# Fitting an antibody to the helical face of a GatB/YqeY domain

A helical surface crowded with charges poses an awkward problem: a binder must cover its nonpolar patches while compensating the polar groups it strips of water. The site on this GatB/YqeY domain-containing protein from Prevotella mixed acidic, basic and hydrophobic side chains, beside a loop with exposed backbone.

Target sequence: MIHAQIDELIRNAMKAHENDKRDVLRLIKTEFLKYNTSKEGAGKEMDEEKEFAILKKMVAQRQDAIAQYNKANRPELAEKERKELDIISGFLPAVPTEEELTACAKSVIEARPEANMGIIIKEVKAQLPMADGKTLAGIVRGLLN

Starting antibody Fv: VH: EVQLQQSGPELVQPGASVKISCKTSGYDFTSSIIHWVKQSHGKSLEWIGGIRTLFDKTSYKQSFKDKATLTVDKSSSTAYMELNSLTSEDSAVYYCATGTLKYWGQGTLVTVSA VL: DILLTQSPAILSVSPGERVSFSCRASQSVGNNLHWFQQRINGSPRLLIEYTSALVSGIPSRFSGSGSGTDFTLTINSVESEDIADYYCQQDYNGRPTFGSGTKLEIK

Structure prediction before any mutation:
Amino acid sequence: MIHAQIDELIRNAMKAHENDKRDVLRLIKTEFLKYNTSKEGAGKEMDEEKEFAILKKMVAQRQDAIAQYNKANRPELAEKERKELDIISGFLPAVPTEEELTACAKSVIEARPEANMGIIIKEVKAQLPMADGKTLAGIVRGLLN
Amino acid sequence: EVQLQQSGPELVQPGASVKISCKTSGYDFTSSIIHWVKQSHGKSLEWIGGIRTLFDKTSYKQSFKDKATLTVDKSSSTAYMELNSLTSEDSAVYYCATGTLKYWGQGTLVTVSA
Amino acid sequence: DILLTQSPAILSVSPGERVSFSCRASQSVGNNLHWFQQRINGSPRLLIEYTSALVSGIPSRFSGSGSGTDFTLTINSVESEDIADYYCQQDYNGRPTFGSGTKLEIK
């Protein structure tokens, strides 16, 4: 769980004098704190799916910023955003393959033969938080027919 | 300035292994992604896999899971790809690249002689 | 894996002509579709990222458009230095794939 490691990661970046990494880690910590104090997150413990959702949003923001700075002919700012994007993306695993999703979905169906499609999808995404929702839904639909 | 410097060309016999290095500079190696890409002569680019350096977490294209092994040495800011059990079909140029694929190494030619 | 289909395989044009390269994805990739140029004996060079964002240092005659599954790279007025192979690439799912490429030739 990234939120449990974030303070140690920040300390290690400070000791190594990795200023860009330190600054990005502090931004990540801030976004986790914003969730924990929001109406949605208050009183809840953060899970991997929510951590990855926050990080994916931060990635999208940097992608958009890169595009905007390039359009404005501000390449030095675009490269700063690219450095942040690379660091944030390093925390995100690859999206599971269709084979991995199928194997996980079959396991869930076998363990819970009465579960509907929504329950199966929820349990697969709990095990594979980066699962593409559309791809997973198609796989589960096929397995239940 | 981000730079990726790859090890030099390799001429090897079938059945051998090769380990290609990719040394980075100007790039935050410790929490980033390094991708590896194959290009056979006259053919398209084919993603082999990537390594997320923070947790040493790898992902591979299915066809390369038993062919390639990706590793990193964080102290030297160097990524490695080892190709095993080489055949003539492994003859290609191999590239490393940063996670956004903006910065590429110069390529390493691997030739597997019959 | 997400399949990227490029057409045509070869474009042959005269200098100064407008040329367009087509890329179709097997599923939606949102805007995570990028374009590369590769000259003979060169490494791939990123031209356009996120569908339409021109990378710094790339000439303004290059542009990109599209969304979802259908994408286009355009060179408004082809120059001799543009002789190269052109590839589309997606990274929507953290598993990059490349199109088969389109070779640009000058008549």

All structures and binding effects described here were computed, not measured, and may be mistaken. Numbering is sequential along each chain. Antibody residues are marked heavy or light, and all others belong to the target. Each round was compared with the parent, the best design up to that point.

## 1. Heavy I33L

The heavy I33L swap in CDR-H1 was predicted to be deleterious and was dropped. Isoleucine had rested against target S89, whereas leucine found no lasting contact. Since the two are isomers, the position of the branch probably mattered.

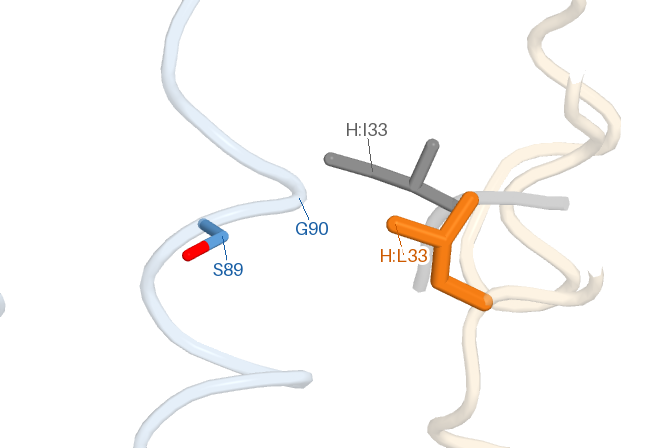
Heavy I33L near target S89 and G90, with the old side chain gray, the new one orange and target residues blue. Each close-up shows one of several predicted models, with close polar atoms joined by dashes; the text follows the consensus of the predictions, so the two can differ.

## 2. Heavy T100S

Heavy T100S, in CDR-H3, ranked higher and became the parent. Threonine had packed against target R82 and L85, while serine only grazed these and D86. Elsewhere, the heavy G99 backbone gained a hydrogen bond to R82 and heavy K65 a salt bridge to target E100, though heavy S31 lost contact with K21. Removing threonine's branch may have let the loop settle differently.

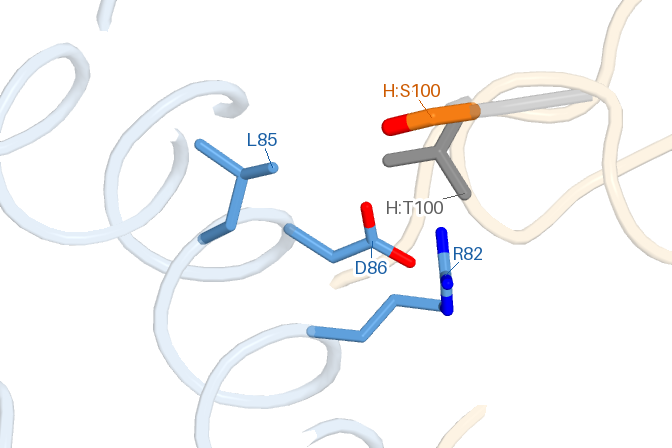
Heavy T100S beside target R82, L85 and D86.

## 3. Heavy S100Q and light N93R

Together, heavy S100Q and light N93R were predicted to be neutral, so the parent stood. Glutamine replaced serine's glancing contacts with packing against L85 and a hydrogen bond to D86. In CDR-L3, arginine preserved asparagine's packing and backbone hydrogen bond with V95 and added a salt bridge to D132. Desolvation may have offset the new polar contacts, or the swaps may have cancelled each other.

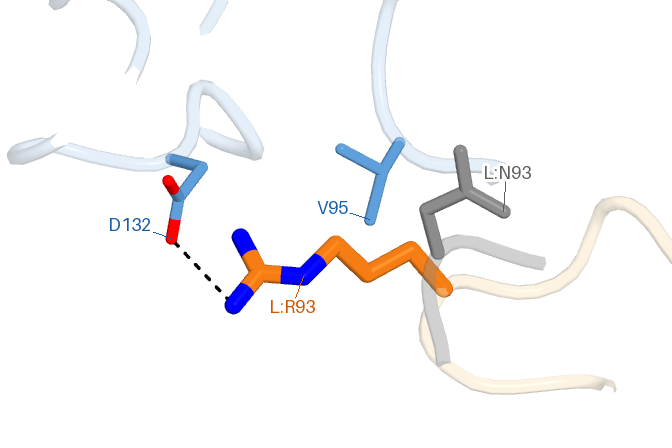
Light N93R with target V95 and D132.

## 4. Light Y50F

With light Y50F in CDR-L2, the antibody was predicted to bind more weakly, and tyrosine stayed. Phenylalanine still lay against Q63 and also reached I66, so the contacts did not explain the loss. The hydroxyl may have suited these polar surroundings.

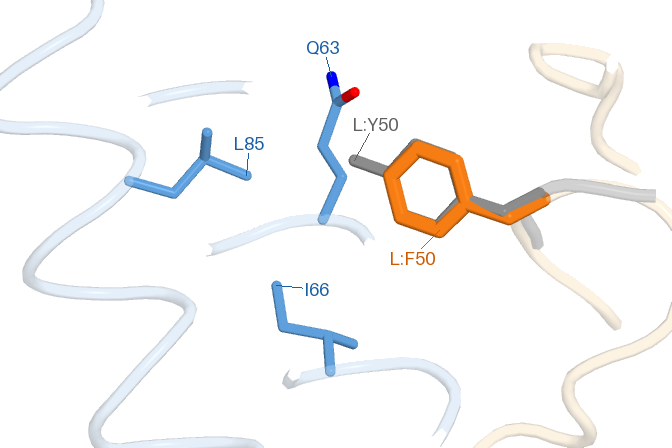
Light Y50F among target Q63, I66 and L85.

## 5. Heavy K102D

Heavy K102D, in CDR-H3, was predicted to be severely damaging and was discarded. Lysine had lain against E79 and R82, forming a salt bridge with the first despite the like charge of the second. The aspartate variant could not be placed reliably. Repulsion between the new carboxylate and E79 was a plausible cause.

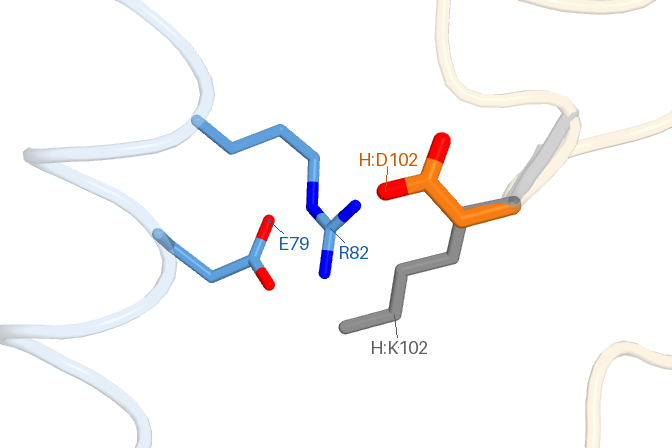
Heavy K102D laid onto the parent's pose, beside target E79 and R82.

## 6. Heavy Y27K and light N93V

The pairing of heavy Y27K with light N93V ranked far lower, and neither was kept. In the parent, the CDR-H1 tyrosine touched and hydrogen-bonded to D86, while the asparagine lay against V95 and paired with its backbone. The variant gave no trustworthy model of the complex, and the loss could not be assigned to either swap.

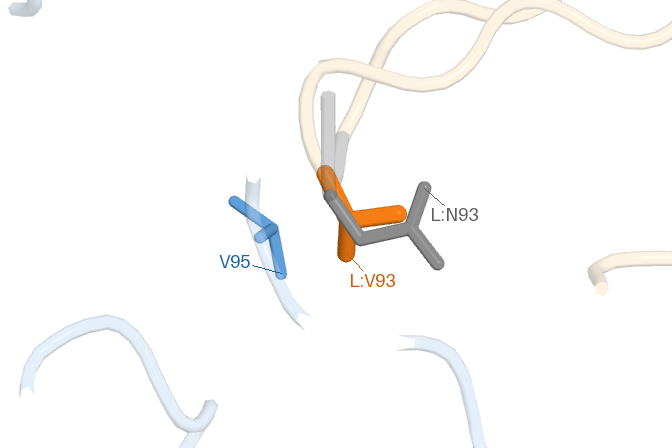
Light N93V next to target V95.

## 7. Light R95Y

Light R95Y, in CDR-L3, was predicted to be harmful and was set aside. Arginine had contacted A94 and T97, hydrogen-bonded to the V95 backbone and formed a salt bridge with target E100. Tyrosine merely brushed T97, and light N93 lost its backbone bond to V95, although light S52 gained a hydrogen bond to K71. Arginine's reach and charge seemed to secure the target loop.

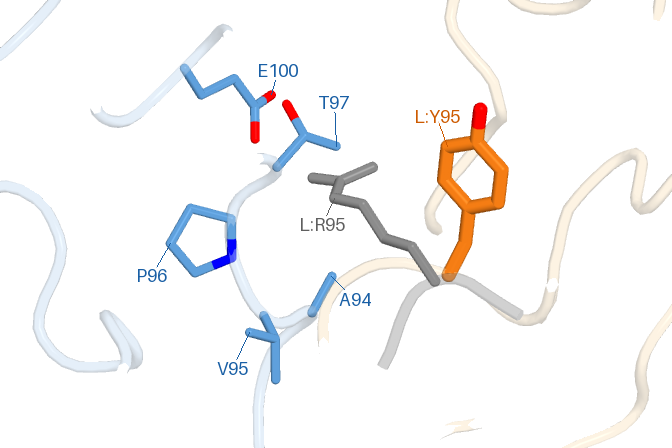
Light R95Y along target A94, V95, P96, T97 and E100.

## 8. Light Y50L

The light Y50L variant ranked far below the parent, which was retained. Tyrosine had leaned on Q63, but with leucine the binding arrangement was uncertain. A branched aliphatic group was perhaps a poor substitute for a flat ring.

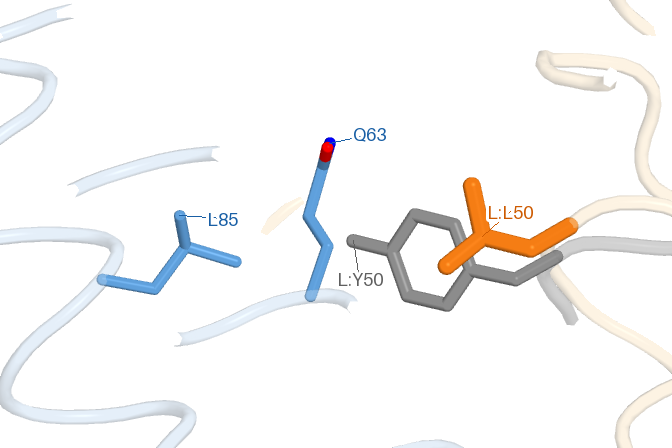
Light Y50L near target Q63 and L85.

## 9. Light Y50H

Light Y50H was predicted to be strongly deleterious and was not kept. Histidine maintained the Q63 contact, yet heavy T30 lost its hydrogen bond to K21 and light R95 its packing against A94. The smaller, more polar ring may have shifted the antibody's seating.

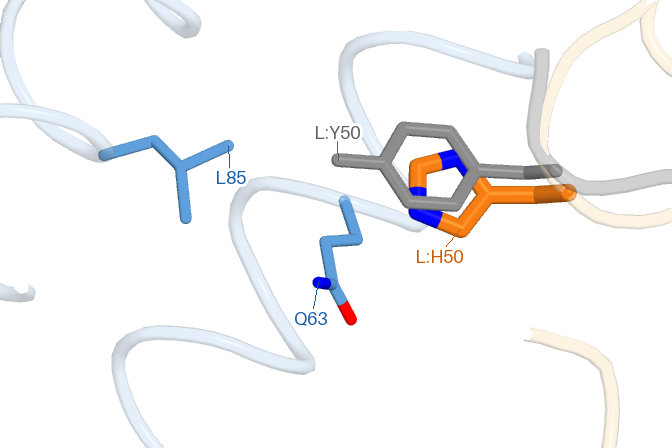
Light Y50H near target Q63 and L85.

## 10. Heavy Y27F

Heavy Y27F ranked lower, leaving the parent unchanged. Tyrosine's hydrogen bond and packing with D86 both disappeared, and phenylalanine held no persistent contact, though heavy S31 returned to K21. In this parent, the hydroxyl probably tethered the ring to the carboxylate.

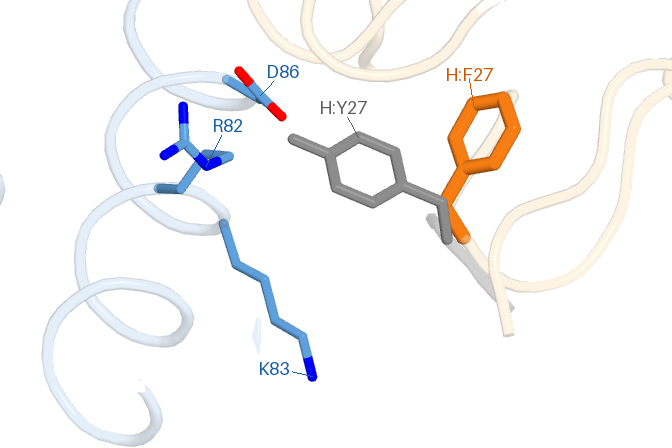
Heavy Y27F with target R82, K83 and D86.

## 11. Heavy F55M

Predicted to be helpful, heavy F55M in CDR-H2 was carried forward. Phenylalanine had touched L9 and F91; methionine touched only F91, while heavy Y27 gained contact with K83. The contacts offered no clear explanation, although a flexible thioether might fit this hydrophobic patch more easily than a rigid ring.

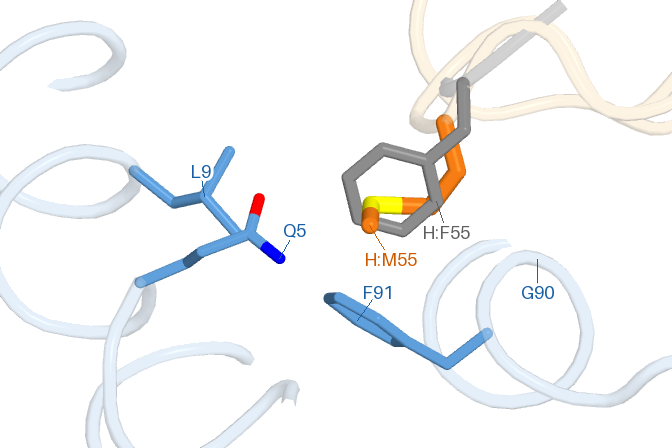
Heavy F55M among target Q5, L9, G90 and F91.

## 12. Heavy G99L

The heavy G99L variant was predicted to bind more tightly and became the parent. Glycine had offered only a backbone hydrogen bond to R82, whereas leucine packed against R82, K83 and D86. Heavy I33 gained a backbone hydrogen bond to D86 and packing with D86 and G90, while heavy Y27 lost its hold on K83 and D86. Covering the hydrocarbon portions of charged side chains, together with this rearrangement, apparently outweighed the loss.

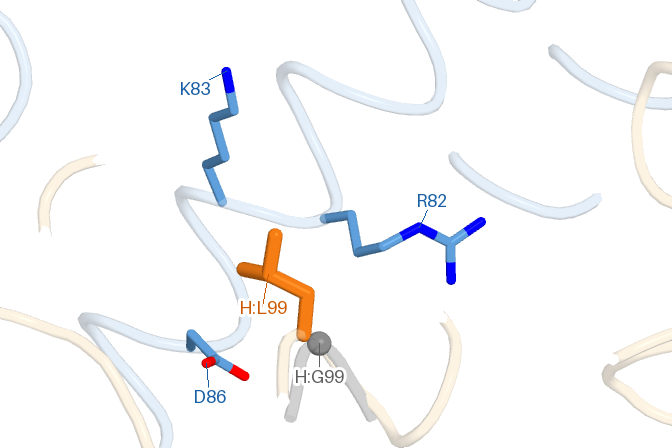
Heavy G99L beside target R82, K83 and D86.

## 13. Heavy L54Y

Heavy L54Y, in CDR-H2, was predicted to be damaging, so leucine remained. Tyrosine kept leucine's contacts with K21 and F91, and also touched I87 and G90 and hydrogen-bonded to their backbones. Heavy R52 gained a bond to the G90 backbone, but heavy T30 lost its bond to K21. The bulkier ring may have cost more around K21 than it gained elsewhere.

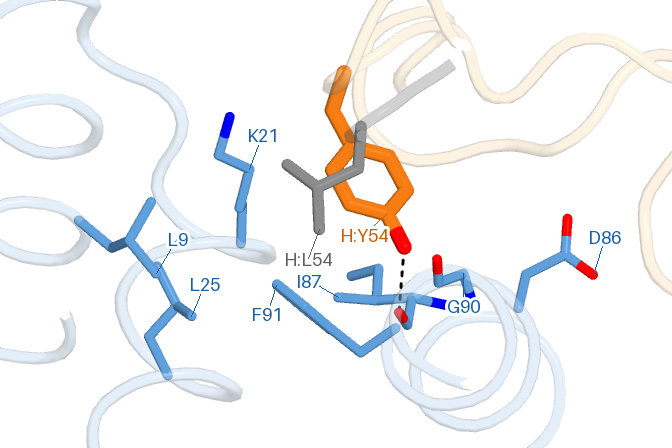
Heavy L54Y among target residues including K21, I87, G90 and F91.

## 14. Heavy K102Y

Heavy K102Y was predicted to be tolerated, ranking about level with the parent, and was not adopted. Tyrosine stayed against R82 but gave up lysine's packing and salt bridge with E79. Heavy Y103 gained packing with E79 and light S56 a hydrogen bond to N73, while heavy I33 left G90. The salt bridge thus appeared dispensable, perhaps because repulsion from R82 vanished with it.

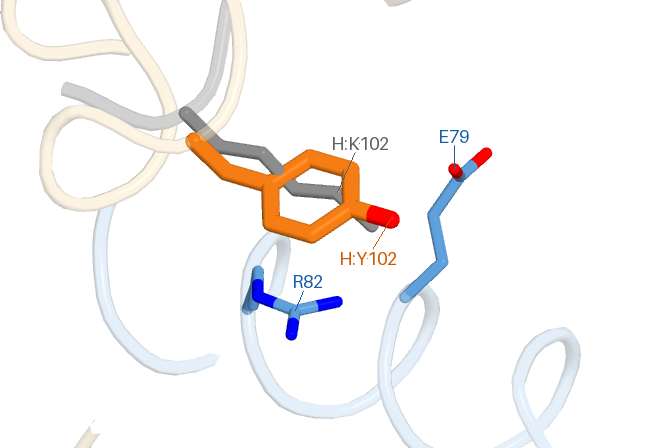
Heavy K102Y beside target E79 and R82.

## 15. Heavy R52Q and light S56Y

Heavy R52Q and light S56Y were jointly predicted to be advantageous, and both were kept. In CDR-H2, glutamine retained arginine's contact with G90 but lost its hydrogen bond to the L92 backbone. In CDR-L2, tyrosine covered N73 as well as P75, which serine had already touched. Heavy M55 reached L9, the heavy L99 backbone bonded to D86 and light Q27 bonded to the E98 backbone, while heavy S31 left K21. Aromatic rings often pack well against proline, but neither swap could be credited alone.

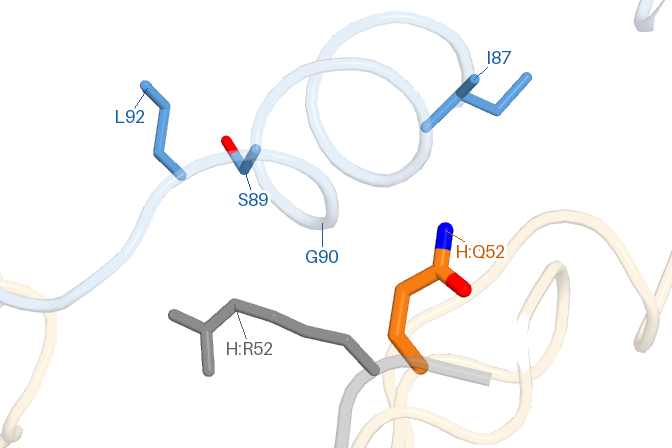
Heavy R52Q near target I87, S89, G90 and L92.

## The resulting antibody

The best design carried heavy R52Q, F55M, G99L and T100S with light S56Y. It ranked far higher than the start, and its interface was predicted with confidence.

Final sequences: VH: EVQLQQSGPELVQPGASVKISCKTSGYDFTSSIIHWVKQSHGKSLEWIGGIQTLMDKTSYKQSFKDKATLTVDKSSSTAYMELNSLTSEDSAVYYCATLSLKYWGQGTLVTVSA VL: DILLTQSPAILSVSPGERVSFSCRASQSVGNNLHWFQQRINGSPRLLIEYTSALVYGIPSRFSGSGSGTDFTLTINSVESEDIADYYCQQDYNGRPTFGSGTKLEIK

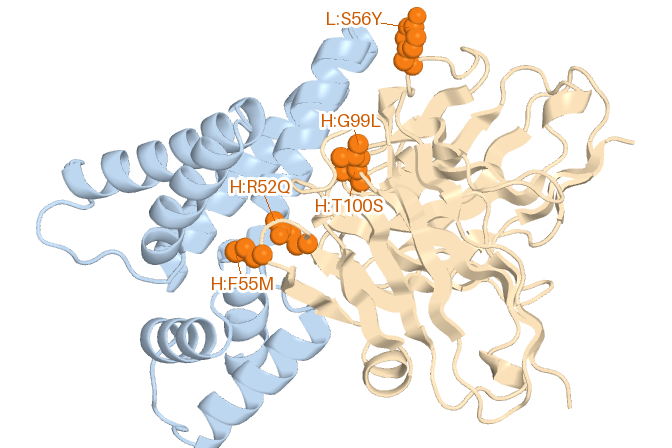
The final complex, with the target pale blue, the antibody pale orange and side chains that differ from the start as orange spheres.

## What the site favored

Along the helix from E79 to F91, the predictions favored nonpolar side chains of particular shapes: leucine at heavy 99 over R82, K83 and D86, isoleucine at heavy 33 against S89, and leucine and methionine at heavy 54 and 55 on the L9 and F91 patch. Serine was preferred to threonine at heavy 100, and heavy 102 accepted lysine or tyrosine.

In the light chain, they favored tyrosine at 50 against Q63 and arginine at 95 spanning the V95 backbone and target E100, with light 93 pairing backbone to backbone alongside. Light Y56 and heavy Q52 were supported only as a pair.

The predictions argued against an acid at heavy 102, a tyrosine at heavy 54, and every tested replacement of light Y50. Extra hydrogen bonds and salt bridges did not reliably raise a design's rank, so a swap was best judged by what it displaced as well as what it added.